How does a small protein hold on to a surface where exposed leucines lie among charged side chains, beside a strand whose backbone offers hydrogen bonds? That is the problem at this site on a DUF222 domain-containing protein from Dermabacter.

Here is the target: MHSETRDLNLSETEGALAAAVLELVRHTRENDSPAPEHIARFALFTTEALLDERPELSSLLPKETLDRASGDPHHLTSIETGTQHADVADELRNALWPEGCAGGYVQARIRGAIDGSPGTAPAPVFVAAGALTTGETFSAVAREGEELRVGRDLIPELVATLCASLGIDSPGASADTKIE

And here is our starting design, a 94-residue minibinder: SKRRVIGFKVRRLSRRRLMVRVFLENDDGNRLTMSFVMSLRAYIEFLRLLAKAGALEGLDVDIDDDQNATSVLRYRNANGRIVEVIVEGNLDDS

Computed backbone of the complex, before any changes:
């Protein structure tokens, strides 16, 4: 379990999602590659399902790792998908997720308020979200030059759009009444 | 299709456990990321499997009589730069 998520009291499934999201976020933020203004989208597979579908990957992994993956049905592997839209909401509204995936991940740099405040933050903000088809979500956000913040639903509109693209409802934190 | 390592991170979680992240890219440019917790023995096996598959630019492993291991892997990142990752440890720390 990563130190960034220790206080979130995550289930095993949520922990696996958080780990997958944070690995992708860290790769983008720690890599010398610019990930400037365009979107990246990844399909999430349980590693067990991926290895069943793509058995050649098993030859790249040590026995200890294969044994552990067999014992952890929640472990996730990500596969980058192509993107066709410059706007993250449009990309998600038109997303086609591979058959058999367990969920999806999206990241982008956007200009705008994280909390819905219009036009107050002209500098780009890095955003990322992951969701599983079983309903779990995880998100991460960082302003340029600031530390990463993480949580289940830090970017509610992005998370909701991602969930909708996967055919699931967004987290219940915003859906506890029929009014509003 | 052939896969090459384009990103690789190792973080020591304890004396006996390493968190290993690998980013692979196939000939079509599609990227796969995997993360695992491994012992040092499994890590060295992993590097040897990656080298055998042609996924690394290079690999050097030295294990002395006292089971102290030093591994140096080299890969080419997405920017075309060679990156080295060095991990040291004792194989008897199981």
């Amino acid at each position: 379990m990563h130190s960034e998520t220790r206080d979130l009291n995550l289930s095993e499934t949520e922990g696996a999602l958080a780990a997958a999201v944070l690995e992708l976020v860290r790769h983008t933020r720690e890599n010398d590659s610019p990930a400037p203004e365009h979107i990246a989208r990844f399909a999430l597979f349980t590693t067990e399902a991926l290895l069943d579908e793509r058995p050649e990957l098993s030859s790249l992994l040590p026995k200890e790792t294969l044994d552990r993956a067999s014992g952890d049905p929640h472990h996730l592997t990500s596969i980058e998908t192509g993107t066709q839209h410059a706007d993250v909401a449009d990309e998600l509204r038109n997303a086609l997720w591979p058959e058999g995936c367990a969920g999806g991940y999206v990241q982008a740099r956007i200009r705008g308020a994280i909390d819905g405040s219009p036009g107050t933050a002209p500098a780009p903000v890095f955003v990322a979200a992951g969701a599983l088809t079983t309903g779990e979500t995880f998100s991460a956000v960082a302003r340029e030059g600031e530390e990463l913040r993480v949580g289940r639903d830090l970017i509610p509109e992005l998370v909701a759009t991602l969930c909708a693209s996967l055919g699931i409802d967004s987290p219940g934190a915003s859906a506890d009444t029929k009014i509003e | 299709s052939k896969r090459r390592v384009i990103g690789f991170k190792v973080r020591r979680l304890s004396r006996r456990r390493l968190m290993v992240r690998v980013f692979l890219e196939n000939d079509d440019g599609n990227r796969l990321t995997m993360s695992f917790v491994m012992s040092l023995r499994a890590y060295i096996e992993f590097l040897r499997l990656l080298a055998k598959a042609g996924a690394l630019e290079g690999l050097d492993v030295d294990i002395d009589d006292d089971q102290n291991a030093t591994s140096v892997l080299r890969y080419r990142n997405a920017n075309g730069r060679i990156v080295e990752v060095i991990v040291e440890g004792n194989l008897d720390d199981s």

Every structure and outcome here comes from computation, and none from an experiment. The binder's third strand pairs with the target's Ser78 and Glu80, while its first helix lies over the target's Leu60, Leu61 and Pro62. Each trial modifies the current lead, the best design so far.

We begin in the third strand with L32V, which ranks far worse than the start. The binder's Leu32 nestles against the target's Leu57, Thr77 and Ile79; with valine, the binder cannot be placed reliably. A side chain one carbon smaller may fall short of that patch, and leucine stays.

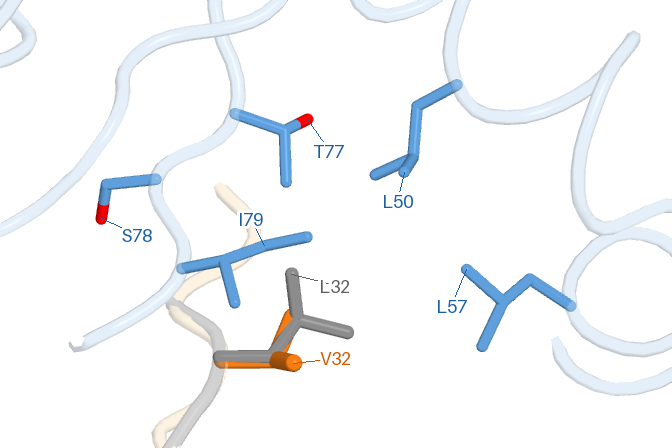
L32V on the earlier pose, with the old side chain gray, the new one orange, and target residues including Leu57, Thr77 and Ile79 blue. The close-ups each come from a single predicted structure, whose polar contacts are dashed; the discussion ignores those that don't recur across predictions.

Next come K9D in the first strand and L50V in the first helix, together predicted to bind much more weakly. The binder's Lys9 forms a salt bridge with target Glu30, and its Leu50 touches target Leu60. The variant yields no trustworthy complex. Charge repulsion, poorer packing or both could be responsible, and neither replacement is kept.

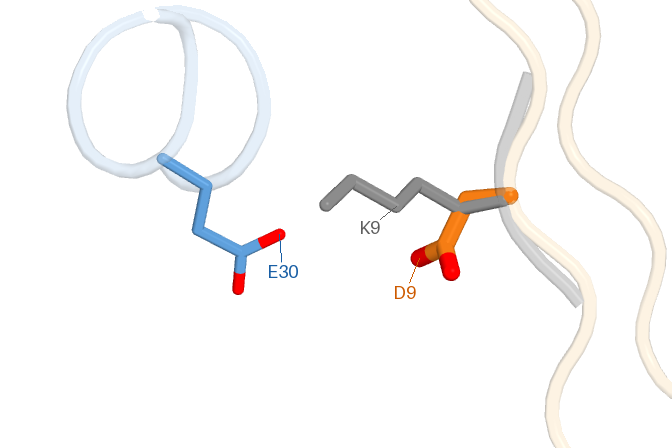
K9D overlaid on the earlier pose, beside target Glu30.

For R3W, in the first strand, the predicted effect is strongly negative. The binder's Arg3 rests on target Leu57, close to the like charge of target Arg54. Tryptophan removes that repulsion, yet leaves the binding arrangement uncertain. Perhaps its rigid rings do not fit where a flexible chain does.

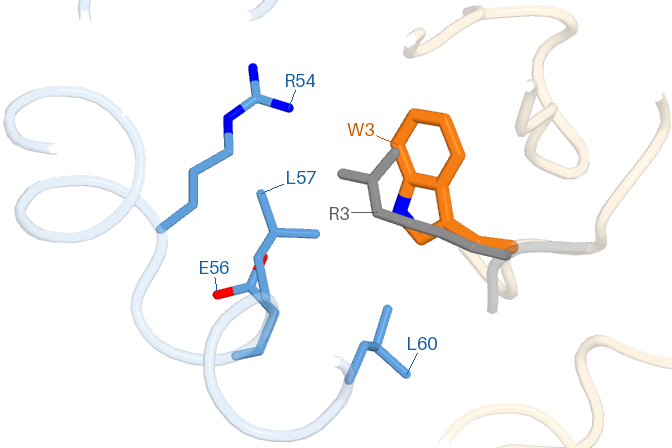
R3W on the earlier pose, near target Arg54, Glu56, Leu57 and Leu60.

Pairing A42K in the first helix with N79L in a loop gives a design that ranks far worse. The binder's Ala42 sits against target Pro62 and Glu64, while its Asn79 only grazes target Ser33. Lysine might crowd the helix contact, but with two replacements and no dependable structure, that remains a guess.

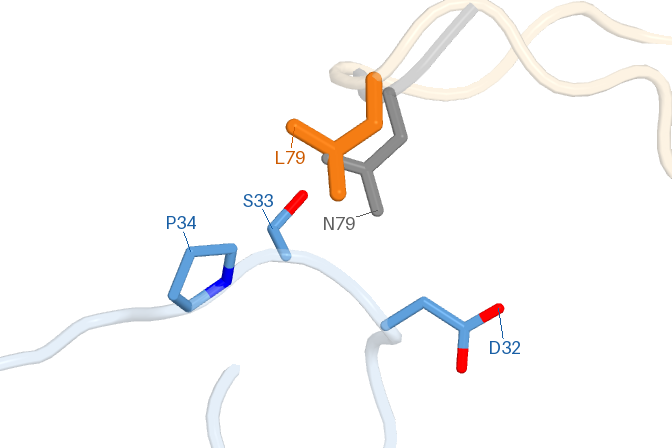
N79L on the earlier pose, by target Asp32, Ser33 and Pro34.

Now take R21S, in the second strand: it is predicted to bind more tightly. The binder's Arg21 makes a salt bridge with target Glu23, but also presses against the positive target Arg26. Serine keeps a hydrogen bond to Glu23, probably while relieving the repulsion. This variant becomes the current lead.

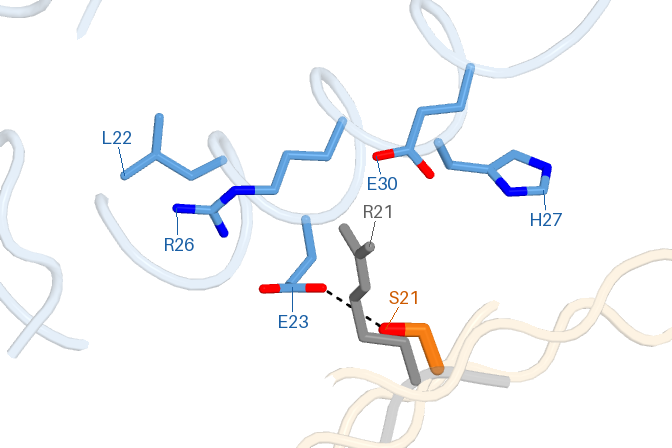
R21S facing target Glu23, Arg26 and His27.

N30L, in the third strand, ranks about level with the current lead. The binder's Asn30 has no consistent partner, whereas leucine reaches target Ile79, and binder Ala78 now meets target Pro34. The extra contact brings no clear advantage, so asparagine stays.

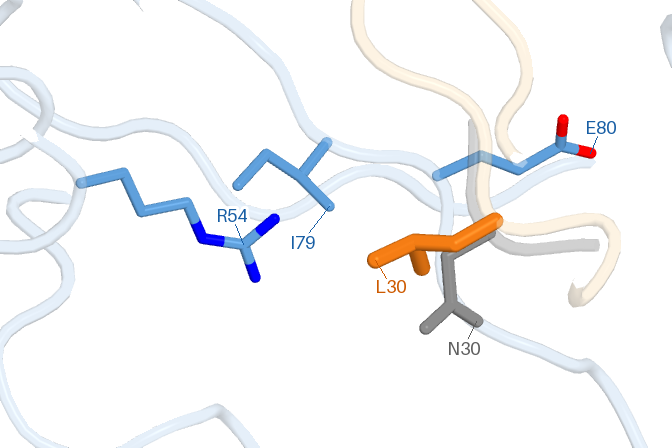
N30L near target Arg54, Ile79 and Glu80.

With L50Y in the first helix, the design is predicted to bind far worse. Tyrosine touches target Leu60 just as leucine does, but binder Arg3 loses its contact with target Leu57. The larger, more polar ring may disturb the neighboring packing.

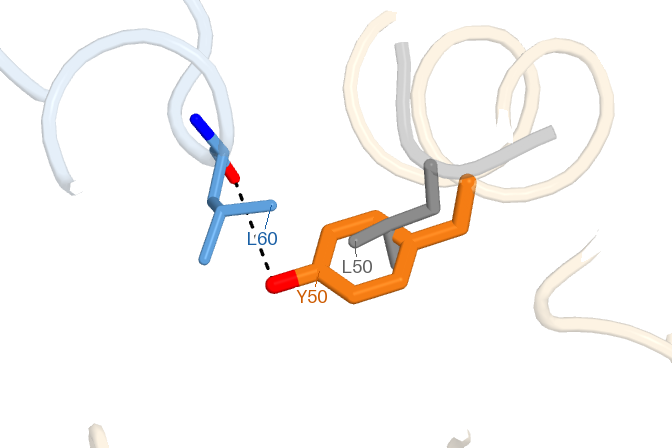
L50Y beside target Leu60.

Combining F46Y in that helix with the loop replacement N79L has a large negative predicted effect. The binder's Phe46 covers target Leu60, Leu61 and Pro62, while its Asn79 has no stable contact. No convincing complex emerges for the variant. Burying a hydroxyl could be costly, although N79L, never tried alone, may share the blame.

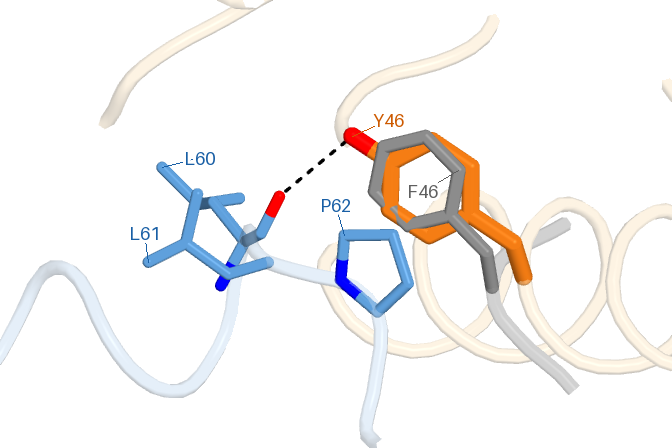
F46Y with target Leu60, Leu61 and Pro62.

Back in the third strand, L32I leaves predicted binding essentially unchanged. Isoleucine retains the contacts with target Leu57 and Ile79, though not Thr77. It branches like valine but is as large as leucine, which suggests that size matters more than branching here. The current lead stands.

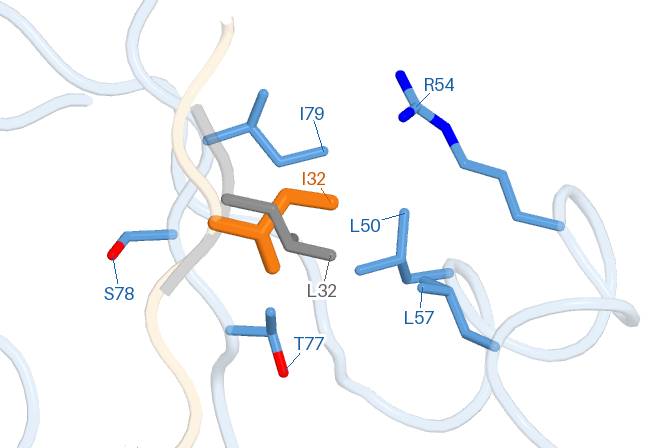
L32I among target Leu57, Thr77 and Ile79.

K9S in the first strand, together with V83R in the sixth, ranks better. The binder's Lys9 gives up its salt bridge to target Glu30, and serine merely brushes target Glu23 and Glu30. Neither valine nor arginine at binder position 83 holds a steady contact in this comparison. The contacts do not explain the gain, but both replacements join the current lead.

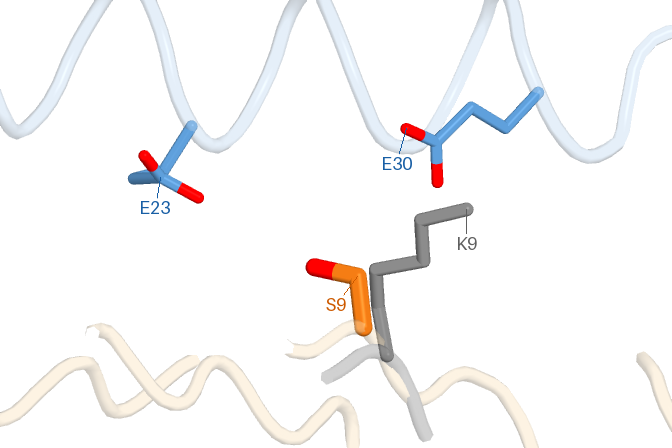
K9S near target Glu23 and Glu30.

T33F, in the third strand, is predicted to bind much more tightly. The binder's Thr33 touches target Leu24 and hydrogen-bonds to target Ser78 through both backbone and side chain. Phenylalanine keeps the backbone bond and spreads across Glu23, Leu24 and His27 on the target's helix. The ring plausibly fills space that threonine leaves open, outweighing the lost side-chain bond.

Other contacts shift too. Binder Met19 and Ser35 gain contact with target Glu23, binder Phe23 trades target Leu24 for Phe42, and binder Met34 and Leu49 let go of target Leu61 and Pro62, respectively. We carry T33F forward.

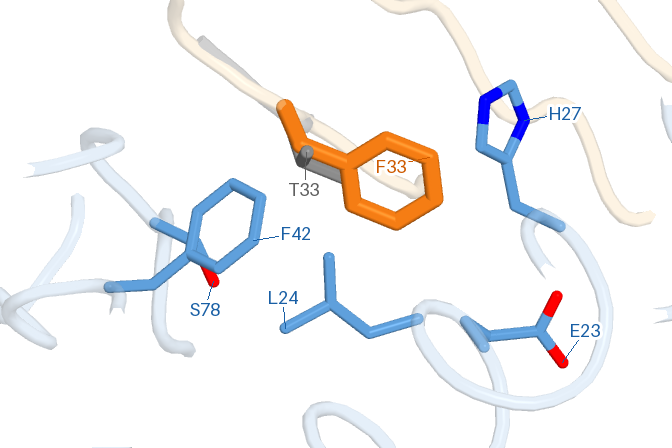
T33F with target Glu23, Leu24, His27, Phe42 and Ser78.

The predicted effect of R83H, in the sixth strand, is neutral. In the current lead, binder Arg83 now forms a salt bridge with target Asp32, while histidine finds no lasting partner. That bridge apparently contributes little, though arginine stays.

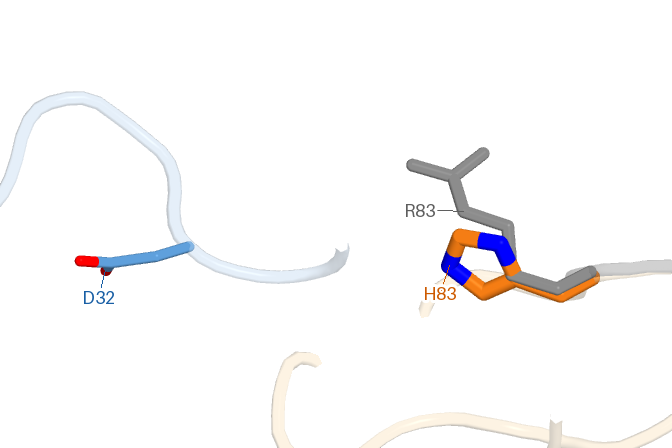
R83H beside target Asp32.

Returning to the first helix, F46N ranks far worse. Asparagine keeps the contact with target Pro62 and hydrogen-bonds to target Thr65, but abandons target Leu60 and Leu61. Binder Arg3, Leu24 and Leu32 pick up contacts with those leucines, and Arg3 leaves target Glu56 and Leu57. A small polar group seems a poor substitute for a ring covering this greasy patch.

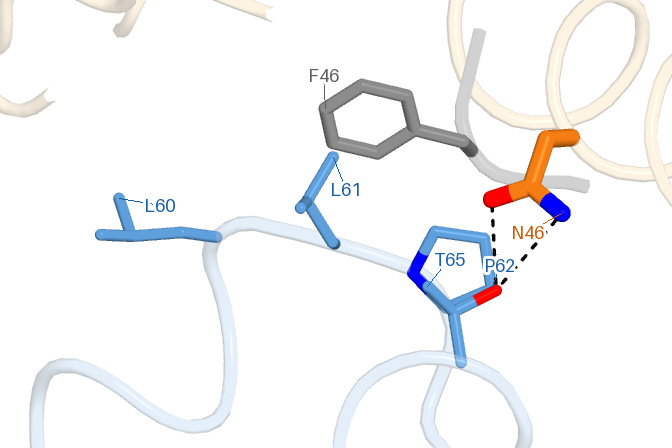
F46N with target Leu60, Leu61, Pro62 and Thr65.

R3G, in the first strand, is predicted to bind about as well as the current lead. Glycine sheds the salt bridge to target Glu56 and the contact with Leu57, along with the repulsion from target Arg54, so the effects may cancel. The position seems to tolerate losing its side chain better than taking on tryptophan. Arginine remains.

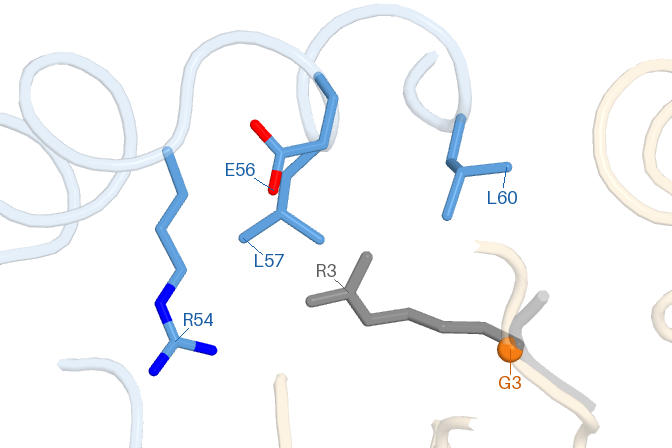
R3G near target Arg54, Glu56 and Leu57.

R11Y in the first strand and N30W in the third together leave the ranking much the same. Binder Arg11 is attracted to target Glu23 but lies against the like-charged Arg26; tyrosine touches and hydrogen-bonds to both. Tryptophan reaches target Arg54 and Ile79, which asparagine does not. These appealing contacts bring no net gain, and neither replacement is kept.

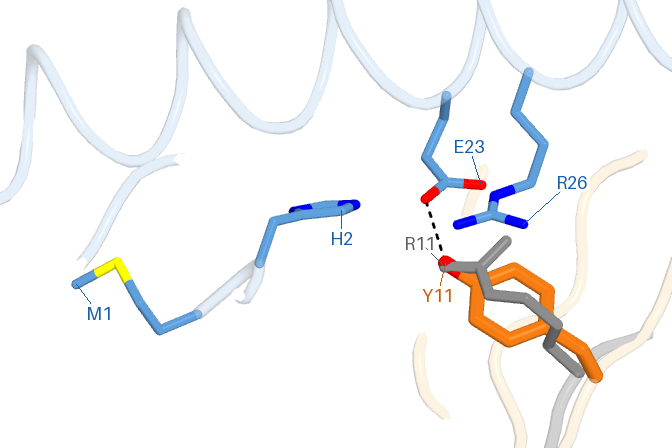
R11Y with target Met1, His2, Glu23 and Arg26.

N79D in the loop, with R83I in the sixth strand, also ranks about the same. The binder loses both Asn79's faint touch and Arg83's salt bridge at target Asp32, and neither new residue engages the target steadily. This edge again looks dispensable, and the current lead is unchanged.

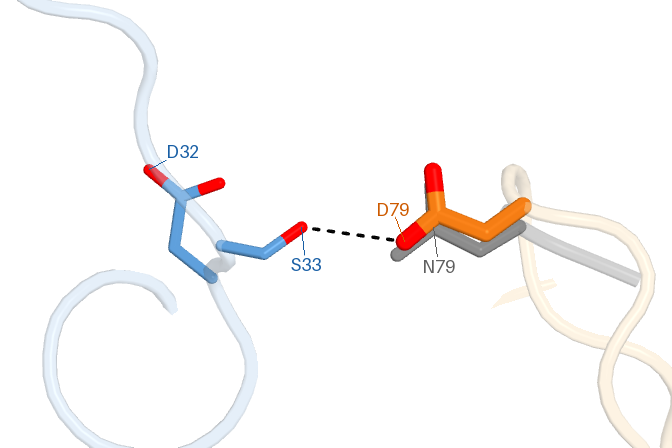
N79D beside target Asp32 and Ser33.

R11W, in the first strand, makes no appreciable difference to predicted binding. Tryptophan lies against target His2 and Arg26, giving up both arginine's salt bridge to target Glu23 and its repulsion from Arg26. The trade appears even, so arginine stays.

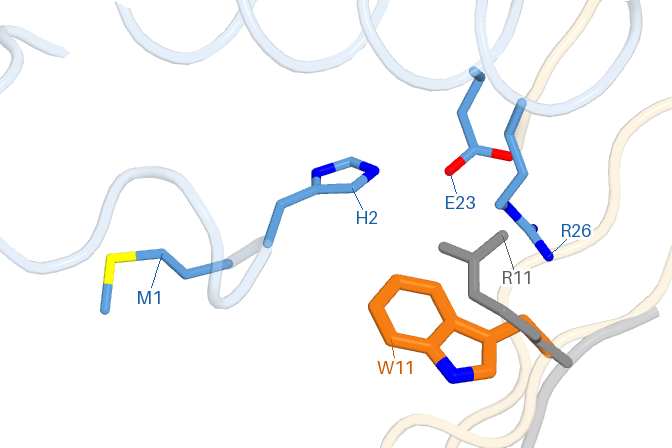
R11W with target Met1, His2, Glu23 and Arg26.

The best design overall carries K9S, R21S, T33F and V83R, and ranks far better than the start, with a confidently modelled interface.

Its sequence is: SKRRVIGFSVRRLSRRRLMVSVFLENDDGNRLFMSFVMSLRAYIEFLRLLAKAGALEGLDVDIDDDQNATSVLRYRNANGRIREVIVEGNLDDS

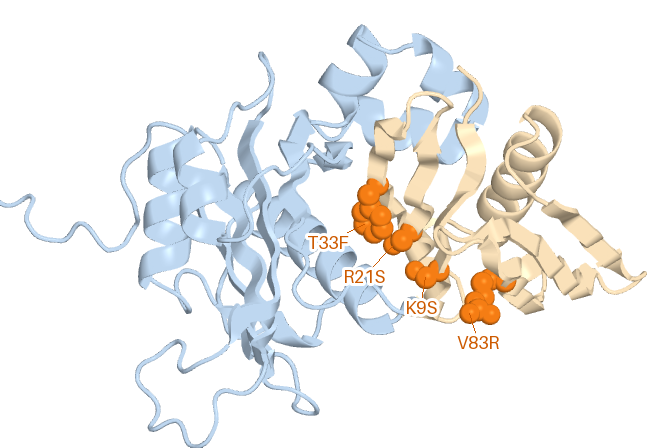
The whole final complex, with the target pale blue, the binder pale orange, and side chains that differ from the start as orange spheres.

So what does this target want? The predictions favor a binder strand that pairs with target Ser78 and Glu80, carrying a leucine-sized hydrophobe at position 32 and phenylalanine at 33 against the target's helix. They favor nonpolar cover for target Leu60, Leu61 and Pro62, centered on binder Phe46, with Leu50 alongside. Facing the mixed charges of target Glu23 and Arg26, they prefer a small, neutral hydrogen-bonding residue at binder position 21. Binder Ser9 and Arg83 are supported only as a pair.

On the binder, the predictions argue against valine at 32, a small polar residue at 46, tyrosine at 50 and tryptophan at 3. Extra contacts at 11 and 30, or a salt bridge at 83, are expected to add little.